The target is a YbaB/EbfC family DNA-binding protein from Nonomuraea deserti, possibly a single domain of it. Its site consists of an exposed β-strand and the helices beside it, and the binder is a 72-residue miniprotein. All structures and effects described here come from computation, and none from experiment.

Target: MAVSEPDAAIGRLESLTGTGESPGGRARAVVSAGGLVEEISLGPRAMRMTSQELTAEVLAAVEGARTDERRKAQQVMSEALGEAIAPDELDPDKVAARLARMLASVEALRPSGQV

Starting binder: MSIEELSEEDQEFFRDPEGITDFLRAILPGNDISDDDLREAVRVLIEEREKNPDPTIIIRVRFGKIIVEVEE

Folding the sequences together gives this model.
């Protein structure tokens, strides 16, 4: 079975990770496709914060990681579609719509176990 | 060892079980994490901190499970 360019892009999208770091550098996050958190790293001083401060740091890191994953995914889609897409034309809604159409055509490649 | 051996700030962090639970749920959206897994993660955090006062802690999530590890 030959792998089409959309199938290759799906594989790259599924293997992407985004990383983010809190402003204080105390928390880092790694997210996978769809923004699911795979890893949170807490630096040495993180355990000295209050629970509210730690939560804010981790959420900031997760948000940064999700933004990074979206940026990488948009780049993969731009390359797969063969379009020269300027950064200001990488409207997340437009990219998401194209992704949704592509993913719908190859749903068999989606990871199982999501409910 | 026990929470009583922690600094006052650390004791306050672990004396707020709703805060710890909210923290773990906020970083694990889309996962169905049991209360037992949450308690185990907190227990590991306390145990590893007793070995190293300022550990680098990694929390990994795989298929609905939390794994807590310490680097170095």
């Amino acid at each position: 079975m030959a792998v089409s360019e959309p199938d290759a892009a799906i594989g790259r999208l599924e293997s992407l990770t985004g990383t983010g770091e809190s402003p204080g550098g105390r928390a880092r996050a790694v997210v996978s496709a769809g923004g699911l958190v795979e890893e949170i790293s807490l630096g040495p001083r993180a355990m000295r914060m209050t629970s509210q401060e730690l939560t804010a740091e981790v959420l900031a890191a997760v948000e940064g990681a999700r933004t990074d994953e979206r940026r990488k995914a948009q780049q993969v889609m731009s390359e797969a579609l063969g379009e020269a897409i300027a950064p200001d034309e990488l409207d997340p809604d437009k990219v998401a719509a194209r992704l949704a159409r592509m993913l719908a055509s190859v749903e068999a490649l989606r990871p199982s176990g999501q409910v | 060892m026990s929470i009583e051996e922690l600094s006052e700030e650390d004791q306050e962090f672990f004396r707020d079980p709703e805060g710890i639970t909210d923290f773990l749920r906020a970083i694990l959206p889309g996962n169905d994490i049991s209360d037992d897994d949450l308690r185990e993660a907190v227990r590991v955090l306390i145990e590893e901190r007793e070995k190293n006062p300022d550990p680098t802690i990694i929390i990994r999530v795989r298929f609905g499970k939390i794994i807590v590890e310490v680097e170095e």

Each round edits the template, meaning the best binder so far. Edits always name binder residues.

## Round 1

What does Ile57Leu do in the binder's first strand? Predicted affinity is essentially unchanged, so the template stays. Leucine keeps the backbone hydrogen bond to target Leu42 but loses isoleucine's contact with Met47, which suggests that this side-chain contact is dispensable.

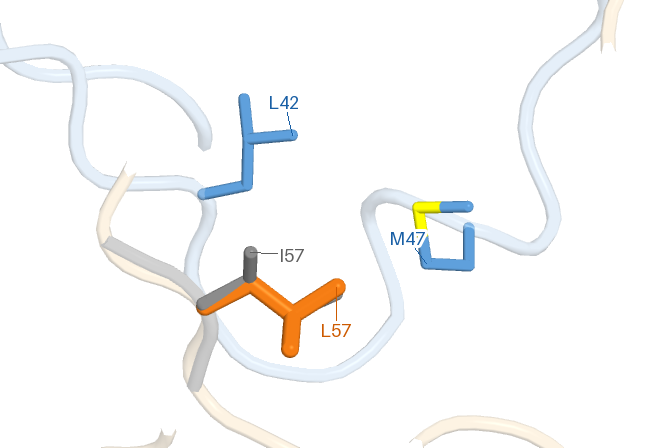
Ile57Leu near target Leu42 and Met47, with the old side chain gray, the new one orange and target residues blue. These views use one predicted model apiece and draw its polar contacts as dashes; the text goes by what most predictions agree on, which may be fewer bonds.

## Round 2

How does Arg60Gln fare, further along that strand? It ranks level with the template and is not kept. Arginine's salt bridge to target Glu39 becomes a hydrogen bond, so a neutral polar partner appears sufficient.

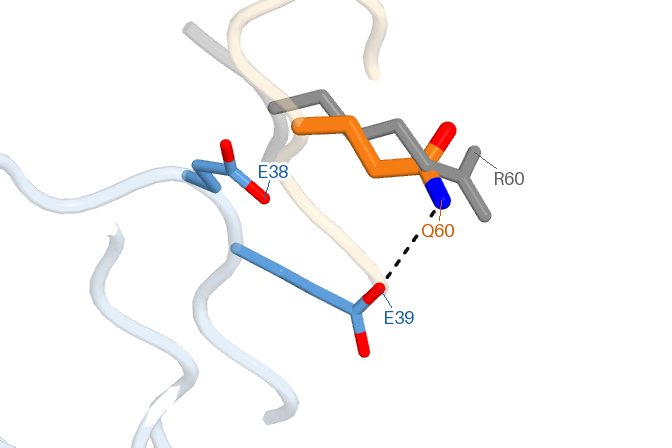
Arg60Gln with target Glu38 and Glu39.

## Round 3

What follows from Thr56Val, at the strand's start? The modelled interaction holds steady, and threonine stays. Threonine only grazes target Leu42, Gly43 and Pro44. Valine, with a methyl replacing the hydroxyl, rests against Pro44 without evident benefit.

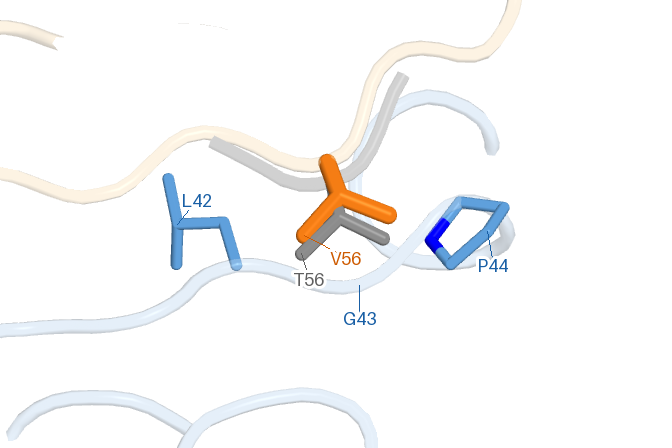
Thr56Val beside target Leu42, Gly43 and Pro44.

## Round 4

What happens when Phe23Tyr, in helix 2, accompanies Thr56Ile? The pair ranks lower and is dropped. The template's Phe23 lies against target Leu54 and Thr55, but the variant cannot be placed reliably on the target. Its contacts are therefore unknown, and neither edit can be singled out.

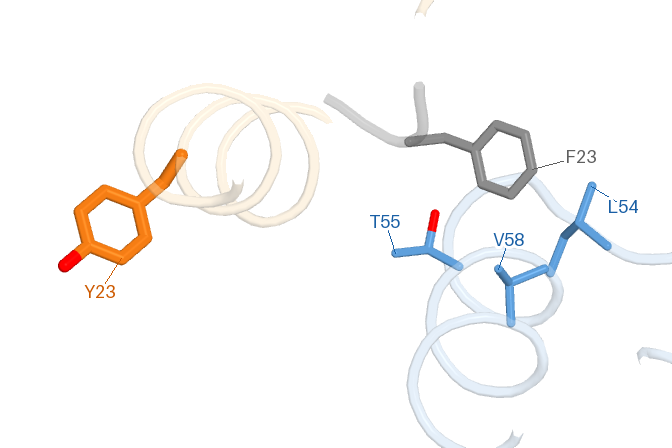
Phe23Tyr, with the variant laid onto the earlier pose, near target Leu54, Thr55 and Val58.

## Round 5

How do Ile20Phe in helix 2 and Val61Ile in the strand act together? They are predicted to stabilize the complex, and this becomes the template. Ile20 has no lasting contact, whereas phenylalanine reaches target Leu54. Ile61 retains the backbone hydrogen bond to target Glu38 and adds side-chain contact with Val37 and Glu38.

Meanwhile, binder Phe23 loses target Leu54, and binder Ile27 loses target Val58. The larger nonpolar side chains plausibly bury more surface overall, but their contributions cannot be separated.

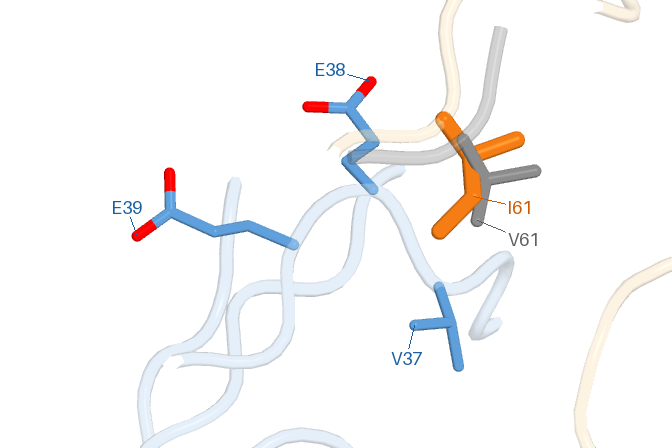
Val61Ile alongside target Val37, Glu38 and Glu39.

## Round 6

What comes of Pro17Met, in the loop before helix 2? The variant is predicted to bind more weakly and is set aside. Unlike proline, methionine touches target Leu54. Binder Asp16 and Phe20 also gain contacts, while binder Phe13 loses target Ser51. Proline restricts backbone motion, so its value may lie in shaping the loop.

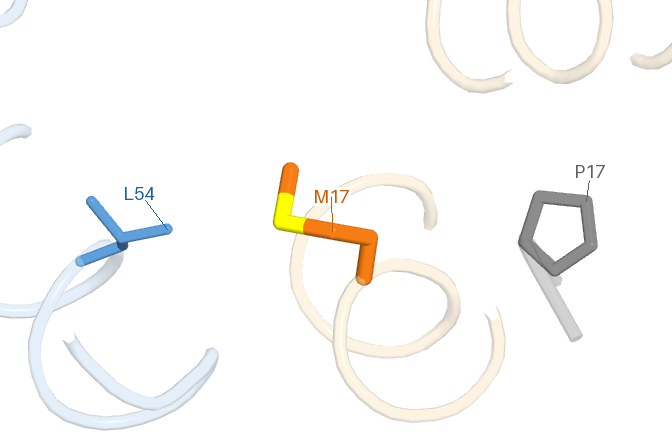
Pro17Met near target Leu54, with the old binder laid onto the new pose.

## Round 7

What is the effect of Leu24Trp in helix 2? Predicted affinity is lower, so leucine remains. Leucine just brushes target Ile40, while tryptophan presses against Ile40 and Leu42. The added contact does not explain the decline, though the bulky ring may fit poorly between helix and strand.

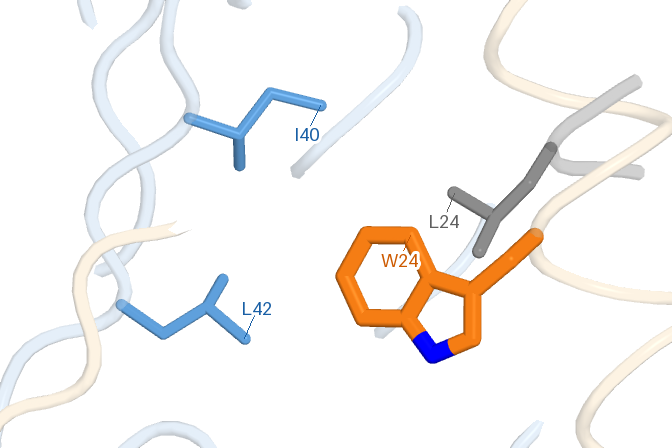
Leu24Trp with target Ile40 and Leu42.

## Round 8

Where does Phe20Tyr with Ile57Val lead? The modelled interaction gets weaker, and neither edit is kept. Tyr20 loses phenylalanine's contact with target Leu54. Val57 keeps the backbone bond to target Leu42 but loses Met47. Since Leu57 gives up Met47 harmlessly in round 1, suspicion falls on the hydroxyl at position 20, although this pair cannot prove it.

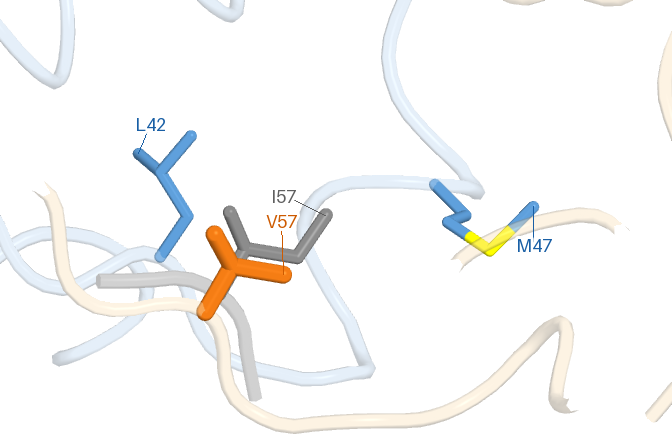
Ile57Val near target Leu42 and Met47.

## Round 9

How does the strand respond to Ile59Val and Ile61Thr? The variant ranks far lower and is discarded. In the template, these positions hydrogen-bond through their backbones to target Ile40 and Glu38, respectively. The variant has no dependable modelled position. Smaller side chains, one now polar, may support the strand pairing less well, but either edit could be responsible.

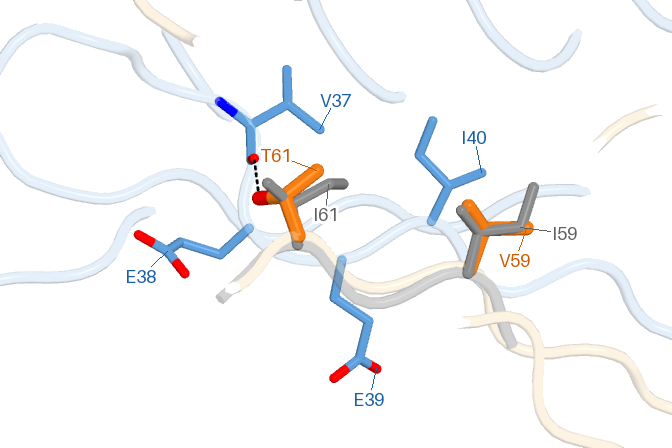
Ile61Thr and Ile59Val with target Val37, Glu38, Glu39 and Ile40.

## Round 10

What does Pro55Ala do in the loop before the strand? Predicted affinity is higher, and the edit joins the template. Proline lies against target Met47, whereas alanine only skims Leu42, Gly43 and Pro44. Direct contact does not account for the gain; a freer backbone may let the neighboring strand settle better.

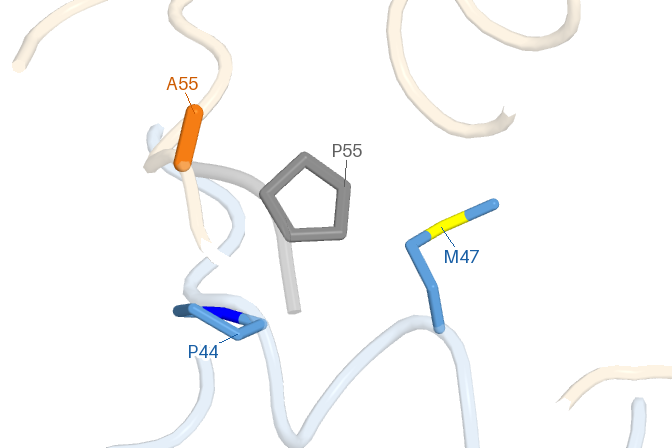
Pro55Ala near target Pro44 and Met47.

## Round 11

How does Phe23Tyr behave alone? It is predicted to destabilize the complex, so phenylalanine stays. Phe23 sits against target Thr55, Val58 and Leu59. Tyrosine adds hydrogen bonds to the backbone of Leu54 and Thr55 but loses Leu59, and binder Asn31 loses its bond to target Val37. Burying a hydroxyl in this largely nonpolar patch probably costs more than the new bonds return.

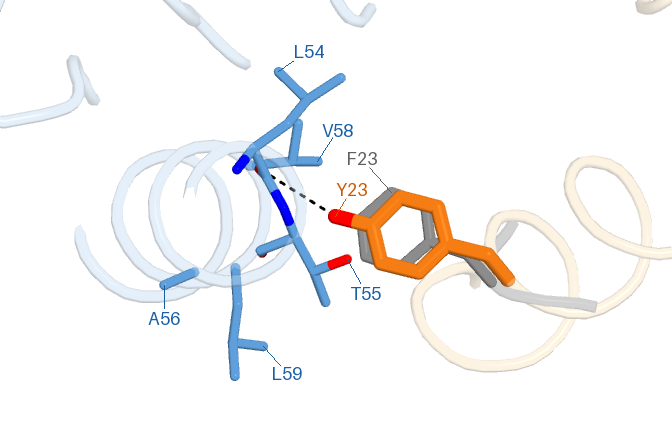
Phe23Tyr among target Leu54, Thr55, Ala56, Val58 and Leu59.

## Round 12

What about Leu38Ile in helix 3? The ranking hardly moves, and the template stands. Neither side chain engages the target consistently, so a neutral result is unsurprising for such similar residues.

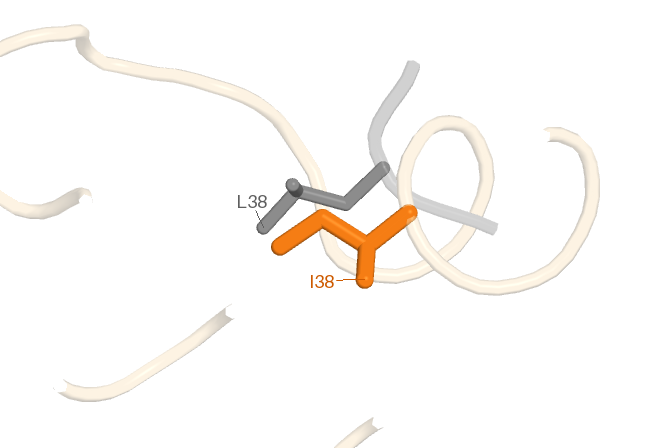
Leu38Ile, with no target residue close enough to draw.

## Round 13

What does Phe14Tyr bring to helix 1? Predicted affinity stays about the same, and the edit is not adopted. Tyrosine preserves the contact with target Leu54, adds Met47 and hydrogen-bonds to the backbone of Met49. A hydroxyl seems tolerable here, perhaps because that bond offsets the water it sheds.

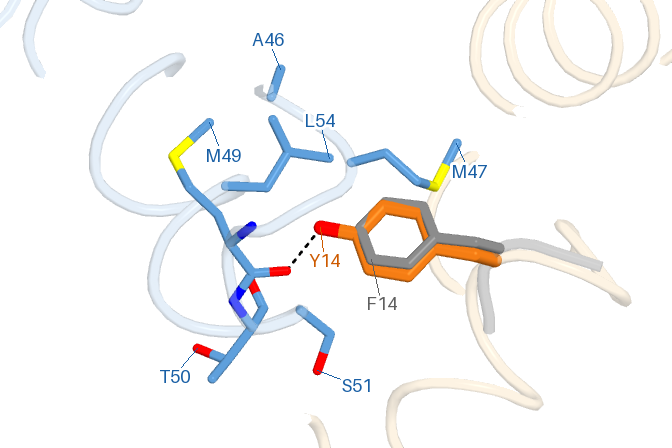
Phe14Tyr with target Ala46, Met47, Met49, Thr50, Ser51 and Leu54.

## Round 14

How does the strand take Arg60Lys? The modelled interaction is about as strong as before, and arginine remains. Lysine keeps the positive charge but loses the salt bridge to target Glu39, making only glancing contact with Glu38 and Glu39. As in round 2, the bridge appears to contribute little.

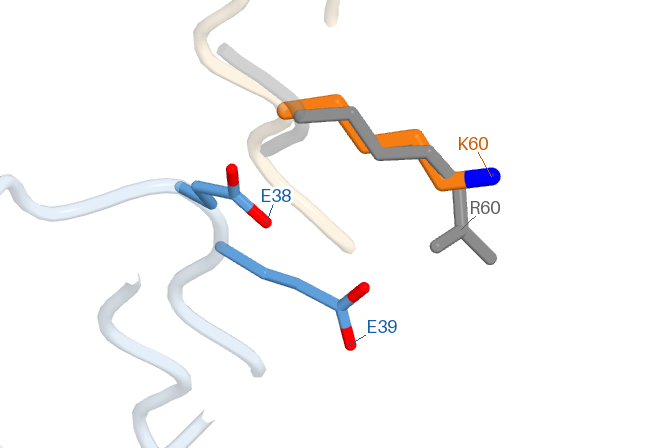
Arg60Lys beside target Glu38 and Glu39.

## Round 15

What results from Phe23Met in helix 2? It ranks alongside the template, which is retained. Methionine covers target Thr55, Val58 and Leu59, just as phenylalanine does. Taken with the tyrosine result, this suggests that the position needs a sizable nonpolar side chain, aromatic or not.

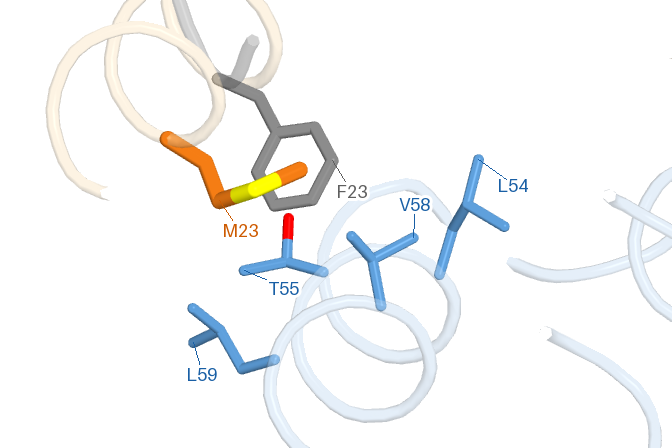
Phe23Met against target Leu54, Thr55, Val58 and Leu59.

## Round 16

What does Asp16Glu change in the loop before helix 2? The binder is predicted to bind more tightly and becomes the template. Neither acidic residue stays in touch with the target. However, binder Phe13 gains target Thr50, and binder Phe20 gains target Thr55 and a backbone hydrogen bond to Ser51, while binder Asn31 loses its bond to target Val37. The effect is probably indirect, through the seating of the flanking helices.

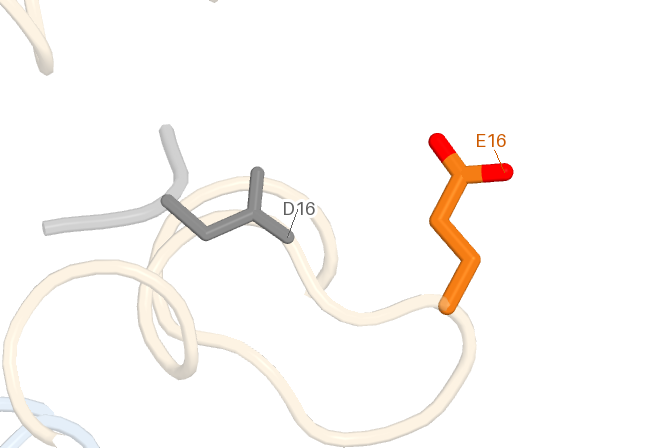
Asp16Glu, with the old binder laid onto the new pose and no target residue close enough to draw.

## Round 17

How does Pro17Met fare next to Glu16? Predicted affinity is much lower, and proline is kept. This time neither residue at position 17 holds a target contact. Binder Ile61 gains target Val37, but binder Phe13 loses target Thr50, Ser51 and Leu54. Both tests of this edit disturb Phe13, suggesting that proline helps position it.

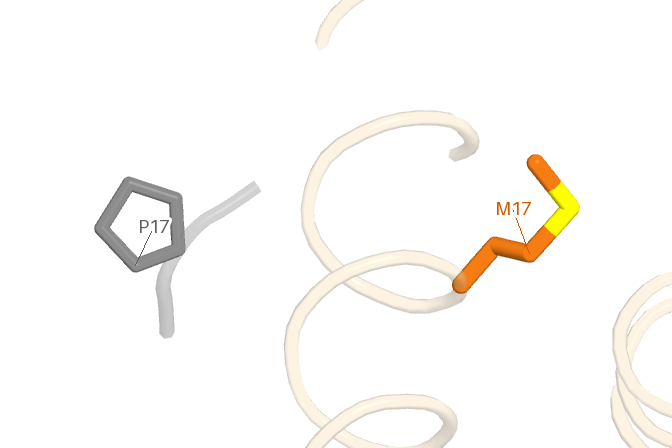
Pro17Met, with the old binder laid onto the new pose and no target residue close enough to draw.

## The resulting design

The best design is the template from round 16, carrying Asp16Glu, Ile20Phe, Pro55Ala and Val61Ile. It ranks far higher than the start, and its interface is modelled with confidence.

Final binder: MSIEELSEEDQEFFREPEGFTDFLRAILPGNDISDDDLREAVRVLIEEREKNPDATIIIRIRFGKIIVEVEE

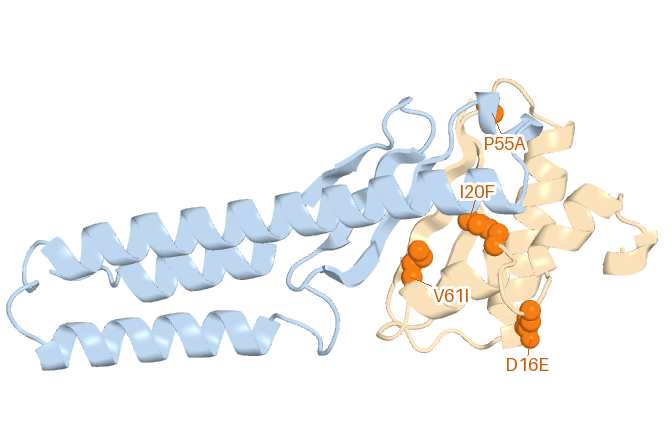
The final complex, with the target pale blue, the binder pale orange and side chains that differ from the start as orange spheres.

## What the target wants

The predictions favor a binder that pairs with the target's strand and covers the adjacent helix. Binder positions 57, 59 and 61 make backbone hydrogen bonds to target Leu42, Ile40 and Glu38. Isoleucine suits all three, and leucine also serves at 57. Position 60, facing target Glu39, accepts arginine, lysine or glutamine.

Binder Phe13, Phe20 and Phe23 cover the target from Thr50 to Leu59 with large nonpolar side chains, and methionine can substitute at 23. Binder Leu45, Arg49 and Pro53, never edited, add contacts from target Leu42 to Met49. In the binder's loops, the predictions favor glutamate at 16, proline at 17 and alanine at 55, apparently for indirect reasons.

They disfavor methionine at 17, tyrosine at 23, tryptophan at 24, and the combinations Phe20Tyr with Ile57Val and Ile59Val with Ile61Thr. An extra contact or hydrogen bond does not by itself make the modelled complex more stable.